Edits to a minibinder against a MerR family transcriptional regulator

The target was a MerR family transcriptional regulator from Gammaproteobacteria.

Target sequence: MKVTEFASYMSTTPDTVRYYTRIGLLTPNKSAANGYKVFGKLEITRLKFILSARQLGFSVEDITDILTQADKGHSACPMVRDIVEQRLVATEKQFQEAMRLRERLKKAISDWQDKPNNEPTSKMICHLIEGEDDE

Starting binder sequence: GIGGMSAEAIANIALGLSDMAQDKRLSRRERRRAARSYKRLHREVARRLSERQARGAAGILADTAIQLIRAGIIKDRLFARHLNRILSFIERNQ

A model of the two together, with the target as the first chain:
């Protein structure tokens, strides 16, 4: 499969596939006839792993390390276990940050509750974001 | 749009765009293009949370959006409004 067909088959974009190829996570062969990159069964297996690990919160750097171990024929299981433990800590931190952001957004919406929906002018697009002149 | 896309496809695209937007090995132009594409996807998910595929991707979209805000890559106030819609949906459906 060429890059566009492969991306569609894998439920992602050509840009994502090109990006993972550029950074070395995917290593497709080149067609002798035209030099285009060709993605086969090994690339399907590899991208399936990459996408699954990304959805579980593994970073691109984590995945690079895991694939390096697997490419050498070594078990990646000890490394994966360590990353999952670190990921639980990171996930809790991210959740706390999301909740703090949500609190700020809720406060902004509450502060705007009694304010009118002003139309744009030559000097102001949206007073809710830019603030009112009387302050 | 996200019409016809599975939740898995939406999540994969969001993750790829987030990775590209944050990777300094890419040029500034490439990172900005990824960030713009991410904002469009994020908006579509936030607007269509009544649809199953958007709901299934909501967690990944919230996580990636927060990463991009933390990194200073996206500062758009409309983006923050859409993120609040996604976060509110996640809270109500927990």
């Amino acid at each position: 499969m060429k890059v566009t067909e492969f991306a569609s088959y894998m439920s992602t974009t050509p840009d994502t596939v090109r990006y993972y190829t550029r950074i070395g996570l995917l290593t497709p062969n080149k067609s002798a006839a035209n030099g285009y990159k060709v993605f086969g069964k090994l690339e399907i297996t590899r991208l399936k792993f990459i996408l699954s690990a990304r959805q579980l919160g593994f970073s691109v750097e984590d995945i690079t390390d895991i694939l390096t171990q697997a490419d050498k024929g070594h078990s990646a299981c000890p490394m994966v276990r360590d990353i999952v433990e670190q990921r639980l800590v990171a996930t809790e931190k991210q959740f706390q940050e999301a909740m703090r952001l949500r609190e700020r957004l809720k406060k902004a919406i509450s502060d705007w509750q009694d304010k009118p929906n002003n139309e744009p002018t030559s000097k102001m697009i949206c007073h809710l974001i830019e603030g009112e002149d009387d302050e | 749009g996200i019409g016809g896309m599975s939740a898995e496809a939406i999540a994969n695209i969001a993750l790829g765009l987030s990775d590209m937007a944050q990777d300094k090995r890419l040029s500034r132009r490439e990172r900005r293009r990824a960030a713009r594409s991410y904002k469009r996807l994020h908006r579509e998910v936030a607007r269509r949370l009544s649809e199953r595929q958007a709901r299934g991707a909501a967690g990944i979209l919230a996580d990636t959006a927060i990463q991009l805000i933390r990194a200073g890559i996206i500062k758009d106030r409309l983006f923050a409004r859409h993120l609040n819609r996604i976060l509110s949906f996640i809270e109500r459906n927990q």

All structures and outcomes here were computed, and none was measured in an experiment.

1. Following N12->W and R77->Y, the target was predicted to be bound far worse than by the starting design. Binder N12, in helix 1, had hydrogen-bonded to the target's S11 backbone and Q55 while resting against L51. R77, in helix 4, had no lasting contact. The variant could not be placed reliably, plausibly because tryptophan was too bulky to replace a small, hydrogen-bonding amide.

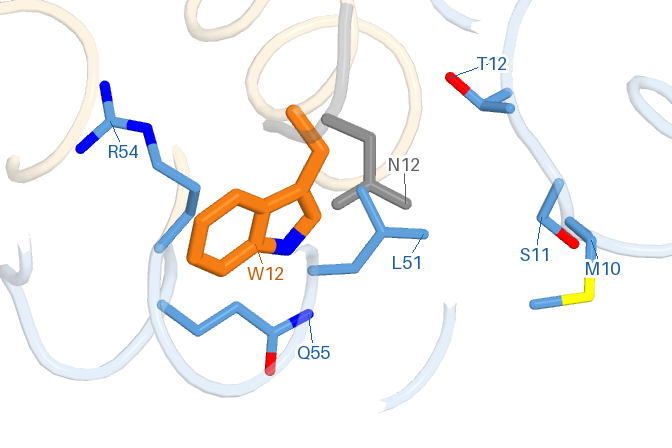
N12->W beside target S11, L51 and Q55, with the old side chain gray, the new one orange and target residues blue. Throughout, dashed lines are the polar contacts of just the one model drawn; the discussion ignores those that don't recur across predictions.

2. Consider D19->S and R25->E. Relative to the starting design, predicted affinity fell sharply. Binder D19, in helix 1, had formed a salt bridge with target R54, hydrogen-bonded to Y20 and touched Y19 and V60. R25, in the following loop, had lain against target I23. No dependable binding mode emerged. Serine is shorter than aspartate and uncharged, so losing the R54 pairing was a likely cause, though the charge reversal at 25 may have contributed.

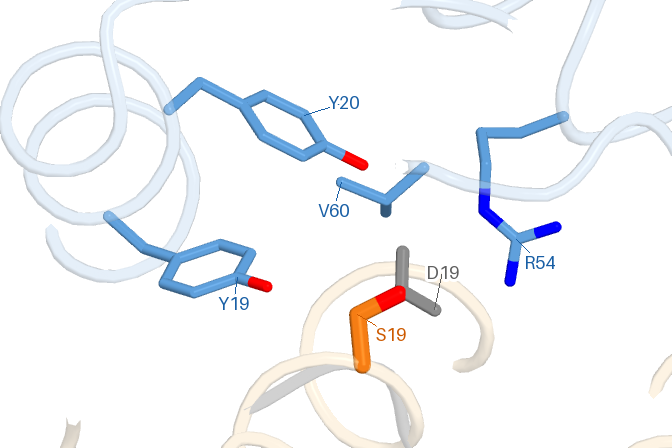
D19->S laid onto the earlier pose, with target Y19, Y20, R54 and V60.

3. The binder received L87->K and S88->G, and predicted binding was about unchanged. In helix 4, L87 had leaned on target R102 and S88 had only grazed it. Neither replacement kept a regular contact, which suggested that this patch contributed little.

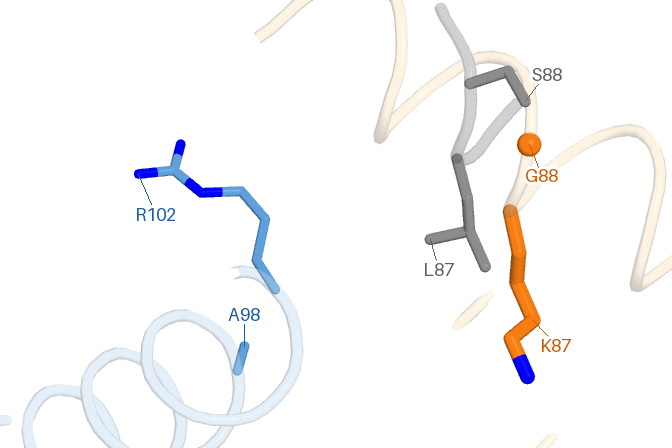
L87->K and S88->G with target A98 and R102.

4. In the E30->R, I60->E variant, modelled recognition of the target was far poorer. Binder E30, in helix 2, had formed a salt bridge with target R22, and I60, in helix 3, had sat against target Q55. The variant's placement was too uncertain to read. Arginine facing arginine and a charge replacing a hydrophobic contact could both have hurt.

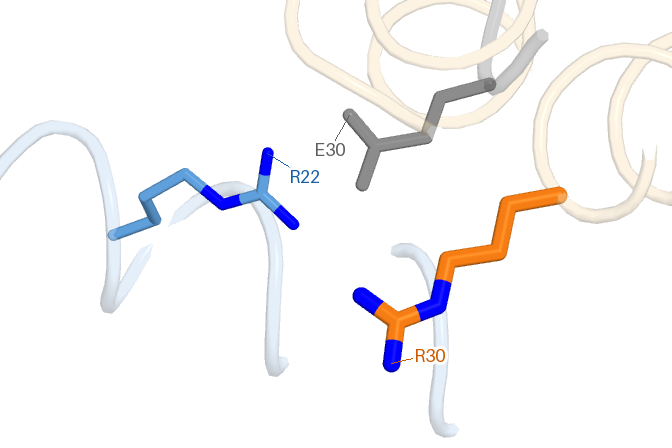
E30->R laid onto the earlier pose, with target R22.

5. With D63->N and N84->A included, the binder was predicted to outbind the starting design. In helix 3, position 63 gave up a faint contact with target Q94. In helix 4, A84 touched target L105 as asparagine had. Binder I66 and L87 also reached target L101, and binder I69 reached target I129. A small nonpolar residue may have let these hydrophobic surfaces settle together, though neither edit was tested alone. Both were carried forward.

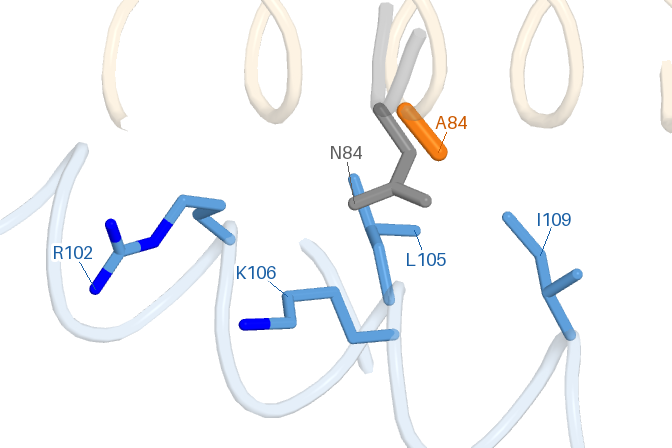
N84->A with target R102, L105, K106 and I109.

6. Following D23->M and I69->F, predicted binding was far worse than for the best design so far, from trial 5. In the binder's loop, M23 still touched target Y19 but lacked aspartate's hydrogen bond to it. In helix 3, F69 extended the I129 contact to target L105 and I125. Meanwhile binder D19, L26 and L87 lost touch with target V60, Y19 and L101, respectively. The added hydrophobic contact apparently could not offset these losses.

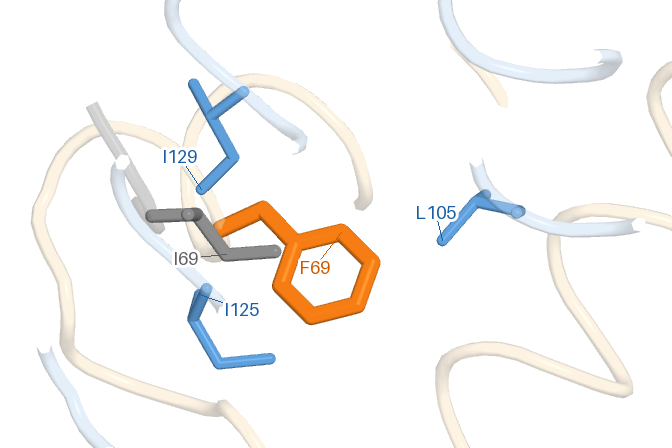
I69->F with target L105, I125 and I129.

7. Consider A11->S and L83->Q. Predicted affinity stayed about level with the best design so far, and the pair was not kept. Position 11, in helix 1, brushed target Q55 before and after, while position 83, in helix 4, lost its slight contact with target L101 and L105. The binder shifted, and its I66, I69 and R70 let go of target L101, I129 and E97. Those helix 3 contacts therefore seemed dispensable.

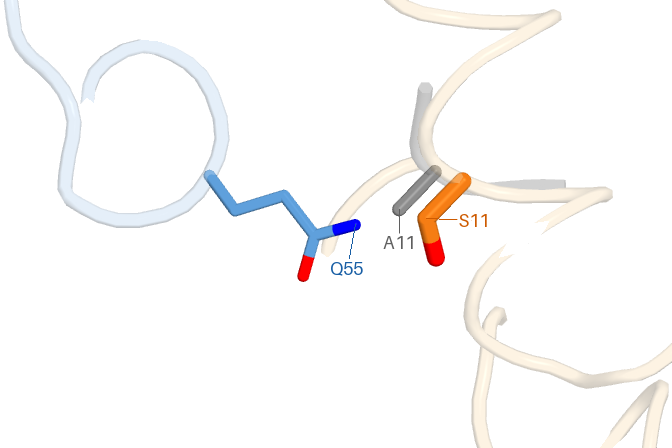
A11->S with target Q55.

8. The edits M20->S and S88->D brought a steep decline in predicted binding. Binder M20, in helix 1, had spanned target D15 and Y19, whereas serine reached only Y19. D88 lost serine's marginal contact with target R102 and K106. The hydrogen bond from binder N12 to target S11 also disappeared, as did binder L87's contact with target L101. Since glycine had been tolerated at 88, the shortened side chain at 20 was the likelier cause.

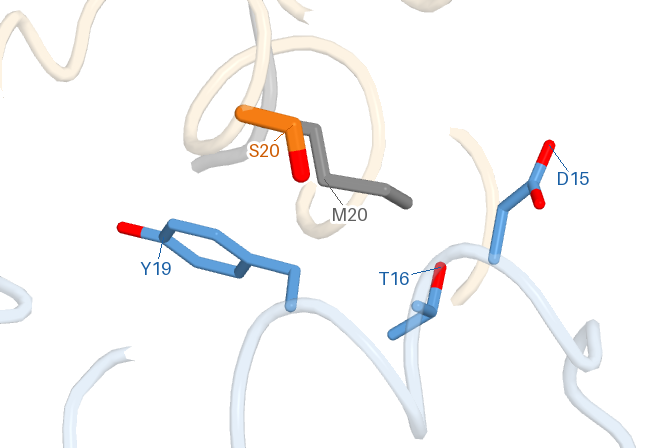
M20->S with target D15, T16 and Y19.

9. In the D19->Y, M20->F variant, predicted recognition was far poorer than for the best design so far. No credible arrangement of the complex was found. Two neighboring aromatic rings on helix 1 probably crowded the surface around target Y19, and tyrosine could not replace the salt bridge from binder D19 to target R54.

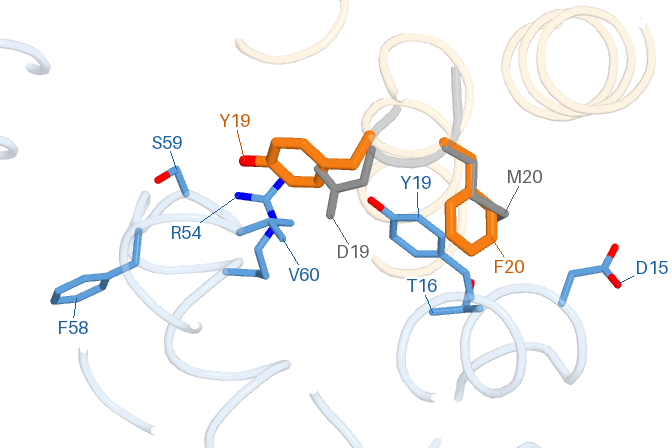
D19->Y and M20->F laid onto the earlier pose, with target D15, Y19, R54 and V60.

10. With L26->S and E91->Q, the binder was predicted to underperform the best design so far. In the loop, L26 had covered target Y19 and R22, while serine offered only a hydrogen bond to R22. In helix 4, glutamine traded salt bridges with target R102 and K106 for a hydrogen bond to K106, still touching both and removing a like-charge approach to E103. Binder M20 gained target T16, but binder N12 lost its bond to target S11. The new hydrogen bonds seemed poor compensation for the lost nonpolar cover and charge pairing.

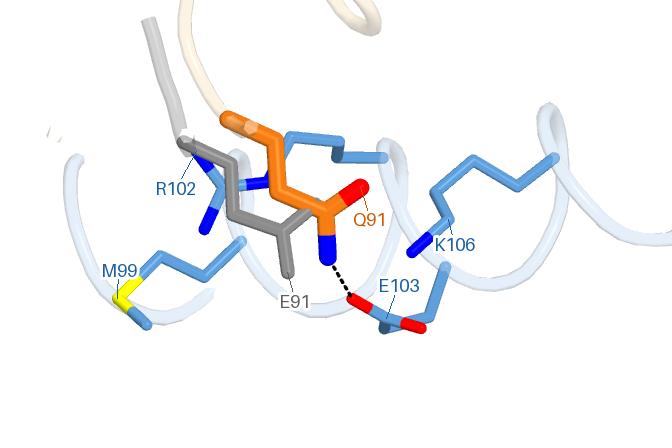
E91->Q with target M99, R102, E103 and K106.

11. Following L15->K and M20->Q, the target was expected to be bound far worse than by the best design so far. Binder L15, in helix 1, had nestled against target R54 and Q55, and the variant had no trustworthy placement. Lysine would bring a positive charge beside R54, while glutamine would make position 20 more polar. Either could explain the drop.

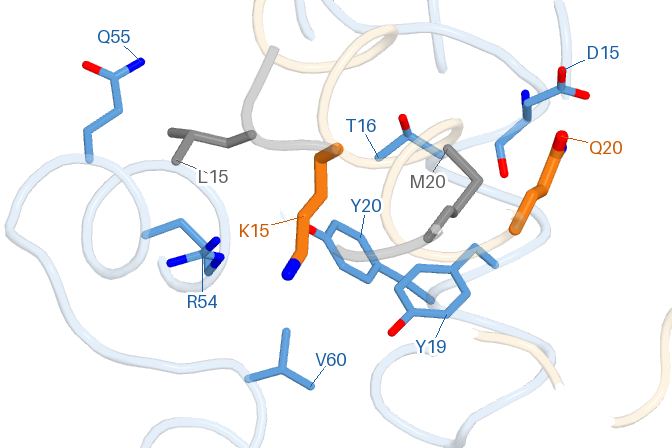
L15->K and M20->Q laid onto the earlier pose, with target D15, Y19, R54 and Q55.

12. Consider E30->R and I69->K. Relative to the best design so far, predicted affinity was lowered. Binder R30 sat near target R22, replacing a salt bridge with likely repulsion, and K69 lost the hydrophobic contact with target I129. The binder shifted, its I13 meeting target T12 while its I66 and L87 left target L101. The milder drop hinted that I60->E had added to the damage in trial 4, although that trial had a different parent.

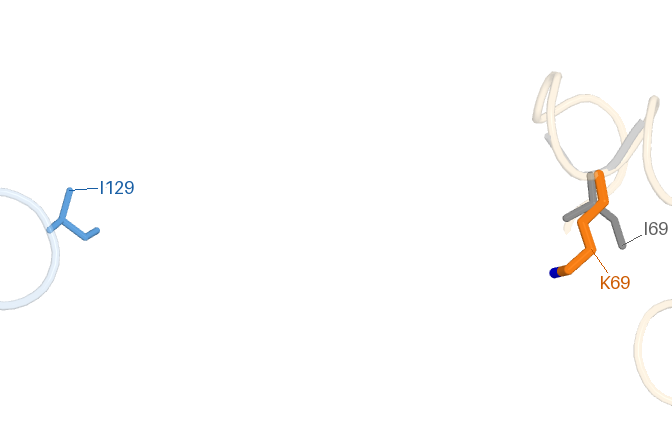
I69->K with target I129.

13. The binder was given L15->Q and L26->D, and the predicted outcome was a large decline. The complex could not be modelled with confidence. Both leucines had supplied nonpolar surface, L15 to target R54 and Q55, and L26 to target Y19 and R22. Aspartate might in principle have paired with R22, but the result suggested that at least one of these sites needed a hydrophobic residue.

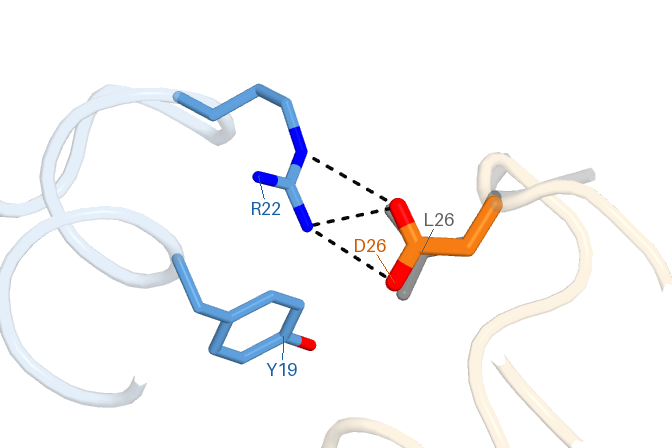
L26->D with target Y19 and R22.

14. In the M20->Q, R77->Y variant, computed recognition was far poorer, and the binder's position was unresolved. In the best design so far, R77 had formed a salt bridge with target E119 and touched P120. Tyrosine could not keep that charge pair, and glutamine again replaced the methionine lying across target D15 and Y19. Each edit had appeared in an earlier steep decline, so their effects could not be separated.

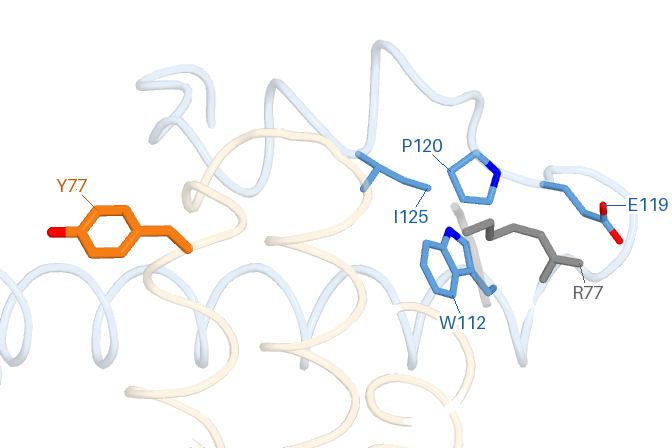
R77->Y laid onto the earlier pose, with target W112, E119, P120 and I125.

15. With I13->T and Y38->F included, the binder was predicted to outbind the best design so far. In helix 1, threonine kept isoleucine's contact with target T13, while position 38, in helix 2, stayed off the interface. Binder E8, N12 and D19 gained contact with target S11, T12 and R54, respectively, and binder E91 no longer approached target E103. The smaller threonine may have seated helix 1 more closely against this polar loop, though an indirect effect of F38 was possible. Both edits were kept.

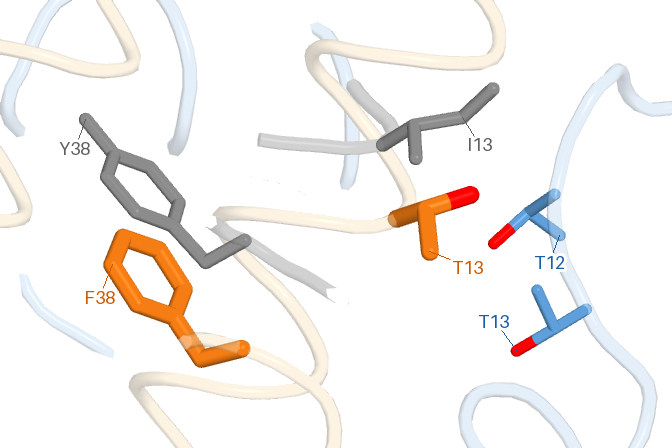
I13->T and Y38->F, with target T12 and T13.

16. Following N12->L and I60->H, predicted binding was far worse than for the best design so far, now from trial 15. Binder L12 touched target L51 and Q55 but could not make asparagine's hydrogen bonds, and H60 lost the Q55 contact. Binder E8, L15 and D19 also lost close contact with target S11, Q55 and R54, respectively. Helix 4 gained contacts with target W112, E119 and S122, which apparently could not make up for a loosened helix 1.

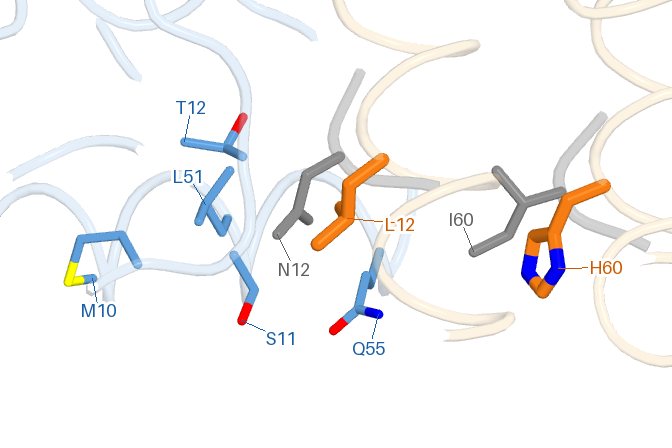
N12->L and I60->H with target S11, T12, L51 and Q55.

17. Consider A9->L and L87->T. Relative to the best design so far, predicted affinity was raised, and both edits were kept. In helix 1, leucine reached target T12 as well as the S11 that alanine had touched. Binder T87 lost contact with target L101, and the binder shifted, with I66, I69 and R70 releasing target L101, I129 and E97. Fuller coverage of the target loop was a plausible explanation, though L9 was not tested alone.

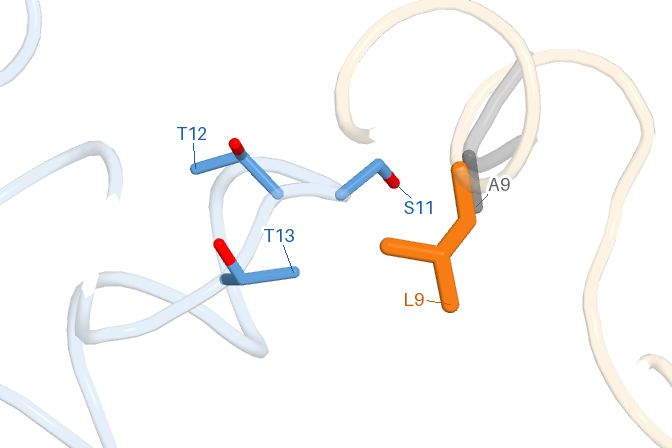
A9->L with target S11, T12 and T13.

The best design overall came from trial 17 and carried A9->L, I13->T, Y38->F, D63->N, N84->A and L87->T. Its interface was modelled with confidence, and it was predicted to bind far better than the starting design.

Final binder sequence: GIGGMSAELIANTALGLSDMAQDKRLSRRERRRAARSFKRLHREVARRLSERQARGAAGILANTAIQLIRAGIIKDRLFARHLARITSFIERNQ

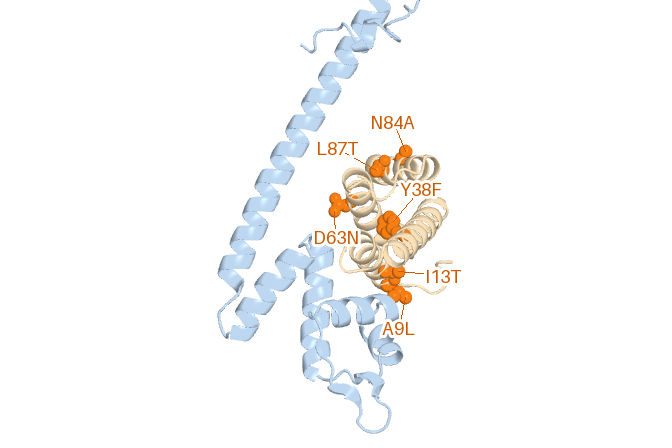
The final complex, with the target pale blue, the binder pale orange and side chains that differ from the start as orange spheres.

The predictions favored an interface carried by binder helix 1 and the following loop, supported by E30 and I60. Since edits came in pairs, the preferences at single positions remain inferences.

The favored polar residues were binder N12 for hydrogen bonds to target S11 and Q55, D19 for target R54 and Y20, D23 for target Y19, and E30 for target R22. Medium-sized hydrophobic side chains suited the positions around them: L15 against target R54 and Q55, M20 across target D15 and Y19, L26 over target Y19 and R22, and I60 beside target Q55. At the target's S11 to T13 loop, the best design used leucine at 9 and threonine at 13.

The predictions argued against aromatic bulk at 12, 19 and 20, polar replacements for those hydrophobic residues, and positive charges facing target R22 or R54. Helix 3 and 4 contacts with the target's C-terminal region came and went, and adding them did not rescue variants that lost contacts around target Y19, R54 and Q55.